# Reading an antibody interface on a VOC family protein

The surface this antibody covers combines helix, strand and loop, with hydrophobic side chains lying among charged groups and exposed backbone. It belongs to a VOC family protein from Bacteroidota, and the binder is an Fv with a heavy chain (HC) and a light chain (LC).

Target: MEIINCNLTIMVHSLEASIRFYTETLGFTLKHRFGNNWADIEGPGINLGLHPTADEIIQGNNLQIGIRVSDLKKATSDLMEKGLRMQPNKNDQANLNSFCDPDGNILYLIEI

Starting design: VH: QVQLTESGPGLVAPSQSLSITCTVSGFSVANRALHWVRQPPGKGLEWLVVILQNNFELYNSALKSRLSISKDNSKSQVFLKMNSLQTDDTAMYYCARGNAIDYWGQGTTLTVSS VL: DIELTQSPATLSVTPGDSVSLSCRASQSVFDVLHWYQQKSHESPRLLIKYAKTLESGIPSRFSGSGSGTDFTLSINSVETEDFGMYFCQQNLYNVYTFGGGTKLEIK

Co-folded model of the target and the binder:
């Protein structure tokens, strides 16, 4: 078997809202869009596929997107200025700030 | 048969705290987003807070400093706490489910009066 | 925060009339907007989700249109059971806002 590449598929209720989130809010790149049926998003070290669904989306925590940044406070402030809400950090060992995409999937910022 | 049932104190004095419980059946609180929404008498709906099934919490920004939400999966319950009550917190309080909110409880009335 | 402005505040009609209710967002919510009906002394009921999708069990005389900032709920041939309050609601980025509501009443 020869693997060419991989992506992580994210089921979404609004393709438009999710494209904006991953591109304009997070700064990832829209590579290809196939009407209202699919969008290819390219991030640093990750490829995402956005797949519309009419079904209920399960908001789990067993898969999360980790985003490494050089300045956690700056990155947090930048995302909050774009309208995102961060989960309050309650752990004394935690060095990350968490947030959600439009469908409630967890992402987090972590400083190097 | 999805059901959500709110219960609370009914009447509370100003400056006190509110504690309301939503008991659910027909689904697990671990598997759905749960909301609190209120409606003052004769007025519109005001969203307060959601807890997502992954335990992420998002709050109405104007009320965030006075609100907290929690859930107990084993008791099938979701809780709202609200501090520093004033008379304009008088409203019907609803528990509700979903991202597009598809199920609502009957509501419980809170009156804040001295 | 995203504000939703509903108009008109009150709409008086005769059964059989067709009506349109407006909801305008202060910034684009794309299609992440939903419509609810609330009859007197009842809890709200979901009618339309994601601007245009009819919820299961809702009569086909209800329909939704619009995207971005301007949305419309339409009722073809209003029935007596349709009188009550109608609310729009957005949840872009999991923060929820309701409009102020439109009262649909008998003329």
């Amino acid at each position: 078997m020869e693997i060419i590449n991989c992506n992580l598929t994210i089921m979404v209720h609004s393709l438009e809202a999710s494209i904006r989130f991953y591109t304009e809010t997070l700064g990832f790149t829209l590579k290809h869009r196939f009407g209202n049926n699919w969008a290819d998003i390219e991030g640093p070290g990750i490829n995402l596929g956005l797949h519309p669904t009419a079904d209920e989306i399960i908001q789990g925590n067993n898969l999360q997107i980790g985003i490494r940044v050089s300045d956690l406070k700056k990155a947090t402030s930048d995302l909050m200025e774009k309208g995102l809400r961060m989960q309050p950090n309650k752990n004394d060992q935690a060095n990350l700030n968490s947030f959600c995409d439009p469908d409630g999937n967890i992402l987090y910022l972590i400083e190097i | 048969q999805v059901q959500l049932t709110e219960s609370g104190p009914g009447l509370v004095a100003p400056s006190q705290s509110l504690s309301i419980t939503c008991t659910v059946s027909g689904f697990s609180v671990a598997n759905r987003a749960l909301h609190w929404v209120r409606q003052p008498p004769g007025k519109g709906l005001e969203w307060l807070v959601v807890i997502l099934q992954n335990n992420f919490e998002l709050y109405n920004s104007a009320l965030k400093s006075r609100l907290s939400i929690s859930k107990d999966n084993s008791k099938s319950q979701v809780f709202l706490k609200m501090n520093s009550l004033q008379t304009d917190d008088t409203a019907m309080y609803y528990c509700a489910r979903g991202n597009a909110i598809d199920y609502w409880g009957q509501g419980t009335t809170l009156t804040v009066s001295s | 925060d995203i504000e939703l402005t509903q108009s008109p505040a009150t709409l008086s009609v005769t059964p059989g009339d067709s009506v349109s209710l407006s909801c305008r967002a202060s910034q684009s919510v794309f299609d992440v907007l939903h419509w609810y009906q609330q009859k007197s002394h009842e809890s709200p009921r979901l009618l339309i989700k994601y601007a245009k999708t009819l919820e299961s069990g809702i009569p086909s005389r209800f329909s939704g249109s619009g995207s971005g900032t301007d949305f419309t709920l339409s009722i073809n041939s209003v029935e007596t059971e349709d009188f009550g309050m109608y609310f729009c609601q957005q949840n872009l980025y999991n923060v929820y806002t309701f409009g102020g509501g439109t009262k649909l009443e008998i003329k």

All the complexes are computer models, and the binding outcomes are predictions drawn from them, not measurements. Numbering runs sequentially along each chain, with no antibody scheme applied. Binder residues are marked HC or LC, and unmarked residues belong to the target. Each candidate is made from, and compared with, the best design so far, called the working design.

## 1. HC L58D and LC Y93T

HC L58, in CDR-H2, rests against R85, while LC Y93, in CDR-L3, touches F21, L84 and P102. What happens when both become small and polar?

Result: Predicted binding is far weaker, and no reliable complex emerges. Threonine is probably too short to cover the hydrophobic patch, although the aspartate may share responsibility.

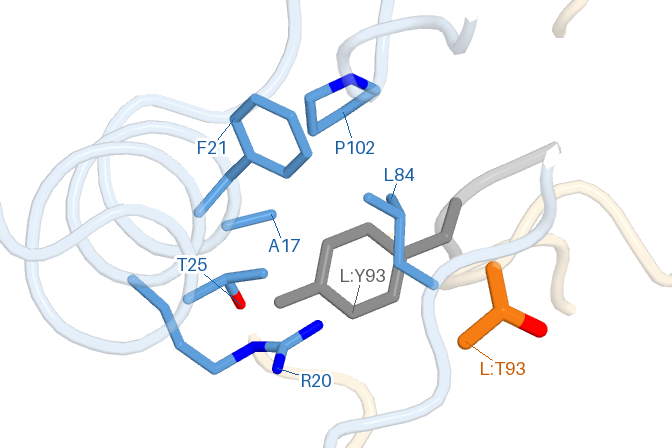
LC Y93T near F21, L84 and P102, with the old side chain gray, the new one orange and target residues blue. Here and below, any dashes link polar atoms that lie close in one sampled model; the discussion ignores those that don't recur across predictions.

## 2. HC N54S and LC N94H

HC N54, in CDR-H2, hydrogen-bonds to the backbone of Q59, G60 and G104 and touches I106. LC N94, in CDR-L3, bonds to the D101 backbone. How do serine and histidine compare?

Result: The prediction is about level, so the working design stays. Serine keeps only the I106 contact, while histidine bonds to the backbone of D101, P102 and G104. Loss and gain may cancel.

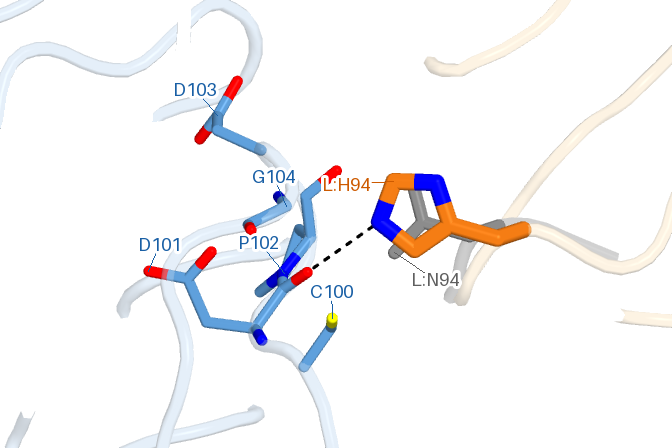
LC N94H beside D101, P102 and G104.

## 3. HC Q53H

HC Q53, in CDR-H2, lies against Q59 and hydrogen-bonds to its backbone. What does histidine do here?

Result: The candidate underperforms badly in silico, with no dependable placement on the target. A shorter, stiffer side chain may be unable to reach the backbone as glutamine does.

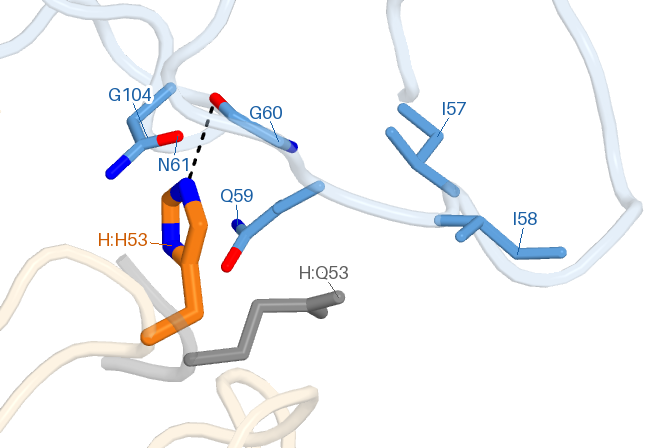
HC Q53H near I58, Q59 and G60.

## 4. HC N54I and LC F30W

HC N54 bonds to target backbone around Q59 and G104. LC F30, in CDR-L1, leans on helix residues E16, A17 and R20. How does more hydrophobic bulk fare?

Result: This pair is predicted to impair binding severely, and its pose is uncertain. Isoleucine has no polar group to offer the backbone, and tryptophan may crowd the helix. Either could be responsible.

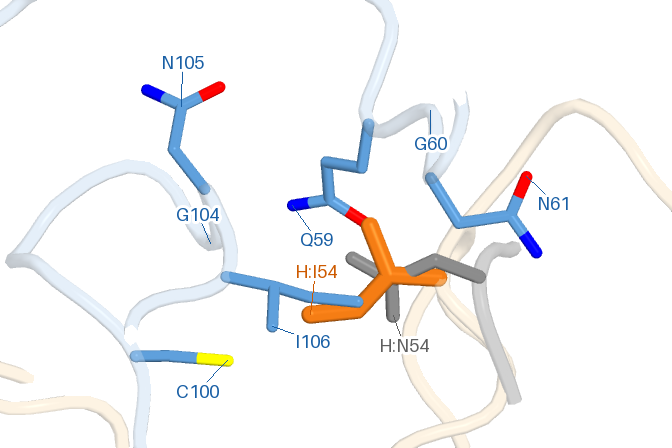
HC N54I, laid onto the earlier design's pose, near Q59, G60, G104 and I106.

## 5. HC F56R

The ring of HC F56, in CDR-H2, lies across Q87 and strand residues S98, F99 and C100. What follows from making it arginine?

Result: The candidate is a much poorer predicted binder and finds no convincing pose. This stretch of strand seems to suit a flat, nonpolar ring better than a flexible, charged chain.

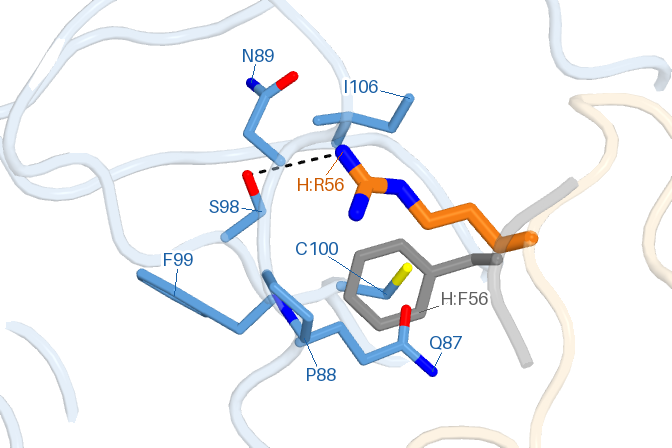
HC F56R beside Q87, S98, F99 and C100.

## 6. HC L52Y and HC N55Q

In CDR-H2, HC L52 contacts Q59 and HC N55 only grazes Q87. What is the effect of enlarging both?

Result: The candidate comes out behind in the prediction. Its pose is too uncertain for contacts to explain why, though tyrosine may be too bulky here.

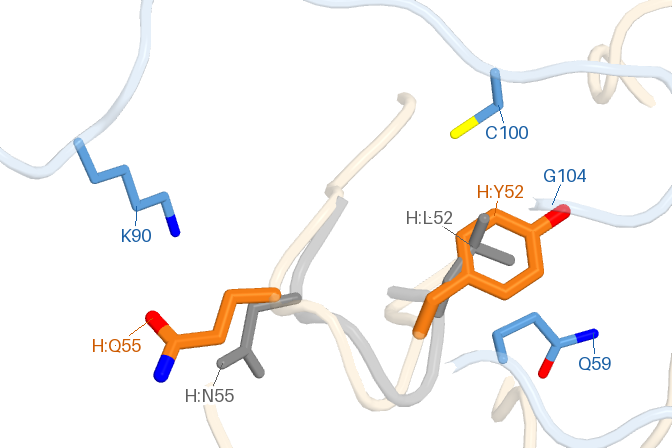
HC L52Y and HC N55Q, with Q59, K90, C100 and G104.

## 7. HC L58S and LC F30L

HC L58 meets R85, and LC F30 meets E16, A17 and R20. What if both shrink?

Result: Predicted binding is much weaker, with no trustworthy complex to inspect. Serine offers less surface and leucine lacks the ring, but this candidate cannot separate their effects.

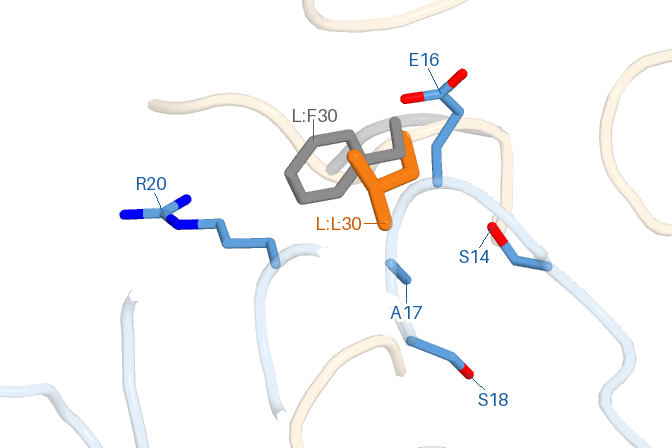
LC F30L, laid onto the earlier design's pose, beside E16, A17 and R20.

## 8. HC L58F and LC N94D

HC L58 touches R85, and LC N94 bonds to the D101 backbone. How does the interface respond to a ring and an acid?

Result: The pair underperforms in silico. Phenylalanine reaches R85 and C100, but aspartate loses the D101 bond, and HC N54 loses its Q59 packing and G60 bond. Unlike asparagine or histidine, a charged aspartate cannot donate a hydrogen bond to a backbone carbonyl, which may contribute.

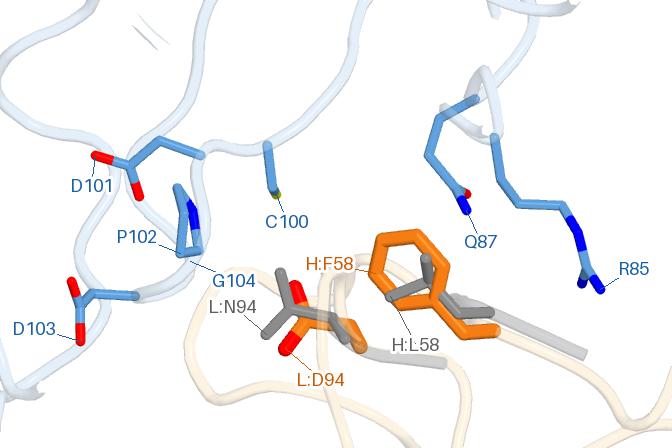
LC N94D and HC L58F, with R85, C100 and D101.

## 9. HC A33R and HC N99Q

HC A33, in CDR-H1, scarcely reaches Q59, to which HC N99, in CDR-H3, hydrogen-bonds. What do longer side chains change?

Result: Predicted binding is stronger, and this becomes the working design. Glutamine bonds to D103 instead, and arginine brushes Q59 and the loop from P102 to G104. HC L52 and HC N54 lose contacts with Q59. Reaching the acidic loop may outweigh those losses, though neither substitution can be credited alone.

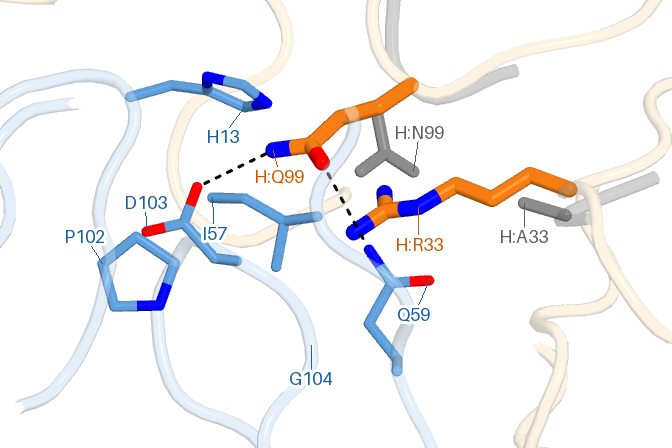
HC N99Q and HC A33R near Q59, P102, D103 and G104.

## 10. HC F56G and LC Y50H

HC F56 now covers I106 as well as Q87 and S98 to C100. LC Y50, in CDR-L2, sits against H13. What comes of glycine and histidine in their places?

Result: The candidate falls far behind in the prediction. Histidine still meets H13, but glycine merely skims Q87. Together with the arginine result, this points to the missing ring as the likely cause.

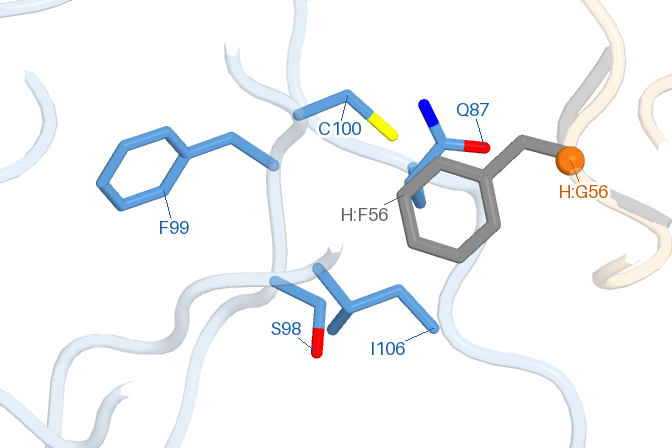
HC F56G beside Q87, S98, F99, C100 and I106.

## 11. HC L52M and HC L58N

HC L52 now only brushes C100 and G104, while HC L58 still rests on R85. How do methionine and asparagine fare?

Result: The pair is predicted to improve binding, and both substitutions are carried forward. Neither new side chain makes much contact, so local packing does not explain the gain. Elsewhere, HC R32 forms a salt bridge with E56, and HC R33 and HC Q99 bond to the P102 backbone, suggesting that the loops settle differently.

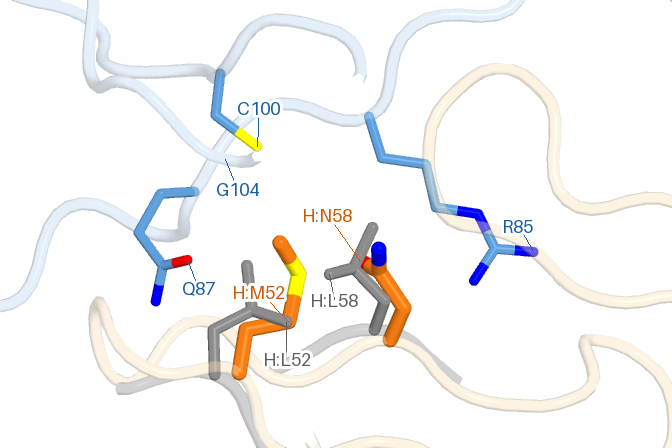
HC L58N and HC L52M, with R85, Q87, C100 and G104.

## 12. HC Q99R and LC D31Y

HC Q99 touches H13 and bonds to D103 and the P102 backbone. LC D31, in CDR-L1, bonds to S14. What happens with larger residues at both sites?

Result: This is a far poorer predicted binder, without a credible pose. Arginine might seem a natural partner for D103, but either replacement could overfill a site whose hydrogen bonds need precise spacing.

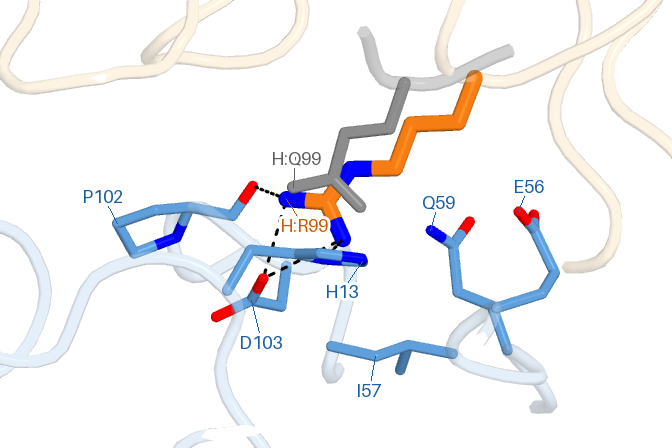
HC Q99R near H13, P102 and D103.

## 13. HC N58L and LC V32F

HC N58 lightly touches R85, and LC V32, in CDR-L1, does the same to S14 and A17. What does restoring the leucine and adding a ring do?

Result: Predicted binding is weaker. Leucine regains R85, and phenylalanine presses on S14, A17 and P102. However, HC R33 shifts its backbone bond from P102 to D103, and LC Y50 loses contact with S14. The added packing may displace useful neighbors.

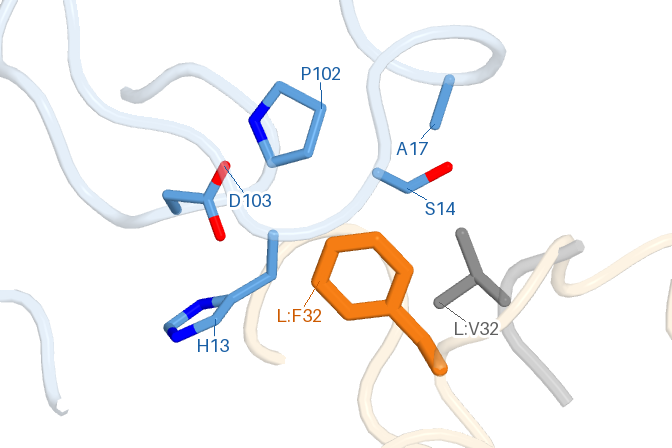
LC V32F beside S14, A17 and P102.

## 14. HC Q99I and LC F30L

HC Q99 engages H13, P102 and D103, while LC F30 currently touches A17 and R20. How do two aliphatic replacements perform?

Result: The candidate underperforms by a wide margin in silico. Leucine contacts E16, A17 and R20, but isoleucine makes only glancing contact, and HC F56 slips off I106. The loss of glutamine's hydrogen bonds is a plausible cause.

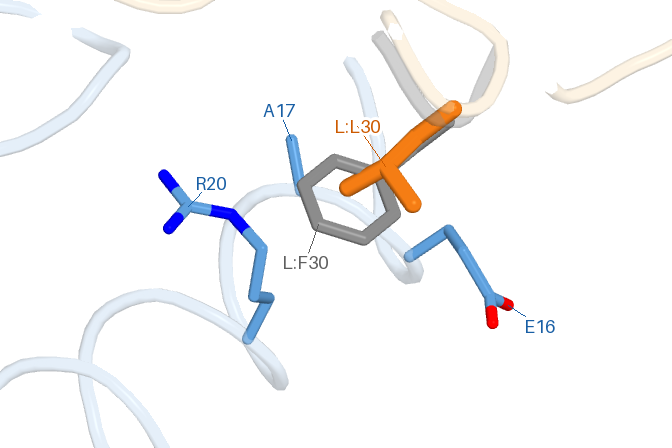
LC F30L against E16, A17 and R20.

## 15. LC F30L

LC F30 again starts against A17 and R20. What does leucine do on its own?

Result: Predicted binding is essentially unchanged, and the working design keeps phenylalanine. Leucine covers E16, A17 and R20, so the ring appears dispensable. This implicates HC Q99I in candidate 14 and, less directly, HC L58S in candidate 7, which had a different background.

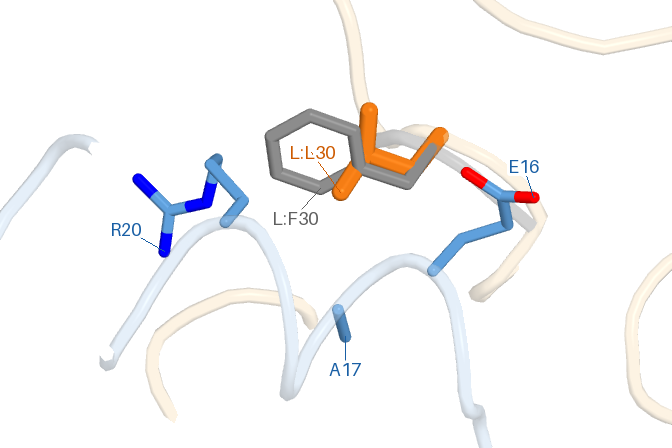
LC F30L with helix residues E16, A17 and R20.

## 16. LC Y93W

LC Y93 now contacts F21 and L84. How does tryptophan compare?

Result: The candidate outperforms the working design in silico and replaces it. Tryptophan keeps F21 and L84 and adds A17, G83 and P102, while HC Q99 gains a hydrogen bond to H13. The broader ring probably fills this hydrophobic patch more completely.

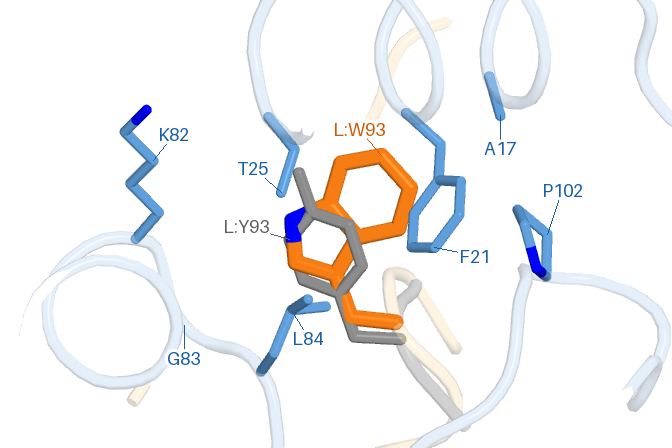
LC Y93W among A17, F21, G83, L84 and P102.

## The resulting design

Candidate 16 is the best overall, combining HC A33R, HC L52M, HC L58N, HC N99Q and LC Y93W. Its predicted binding is far stronger than the starting design's, and its interface is modeled with confidence.

Final design: VH: QVQLTESGPGLVAPSQSLSITCTVSGFSVANRRLHWVRQPPGKGLEWLVVIMQNNFENYNSALKSRLSISKDNSKSQVFLKMNSLQTDDTAMYYCARGQAIDYWGQGTTLTVSS VL: DIELTQSPATLSVTPGDSVSLSCRASQSVFDVLHWYQQKSHESPRLLIKYAKTLESGIPSRFSGSGSGTDFTLSINSVETEDFGMYFCQQNLWNVYTFGGGTKLEIK

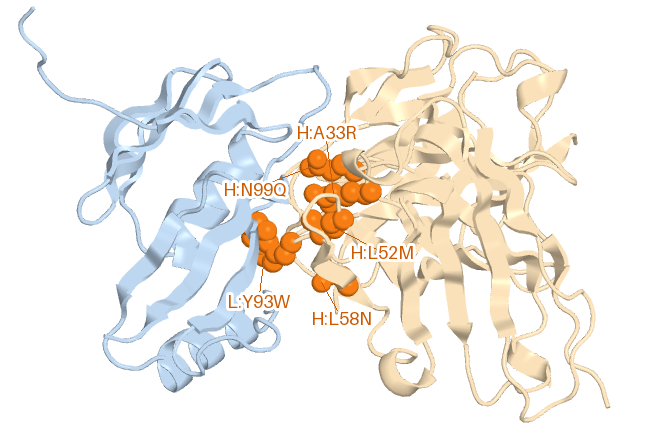
The whole final complex, with the target pale blue, the binder pale orange and side chains that differ from the start as orange spheres.

## What this target wants from a binder

The predictions favor two aromatic anchors: phenylalanine at HC 56, across the strand from S98 to C100, and tryptophan at LC 93, against F21, L84 and P102. The helix face at A17 and R20 accepts either phenylalanine or leucine at LC 30.

Around these anchors, the models favor well-placed hydrogen bonds. Glutamine at HC 99 engages H13, P102 and D103, while arginine at HC 33 and asparagines at HC 54 and LC 94 bond to the backbone from D101 to G104. Glutamine is preferred to histidine at HC 53, and aspartate at LC 31 pairs with S14. Methionine at HC 52 and asparagine at HC 58 are favored as a pair, ending up against C100 and beside R85 and Q87, respectively.

The predictions argue against removing the HC 56 ring or putting isoleucine at HC 99. With less certainty, because these substitutions come in pairs, they also discourage a small residue at LC 93, an acid at LC 94, isoleucine at HC 54, arginine at HC 99, serine or aspartate at HC 58, and bulky rings at HC 52 or LC 30 to 32.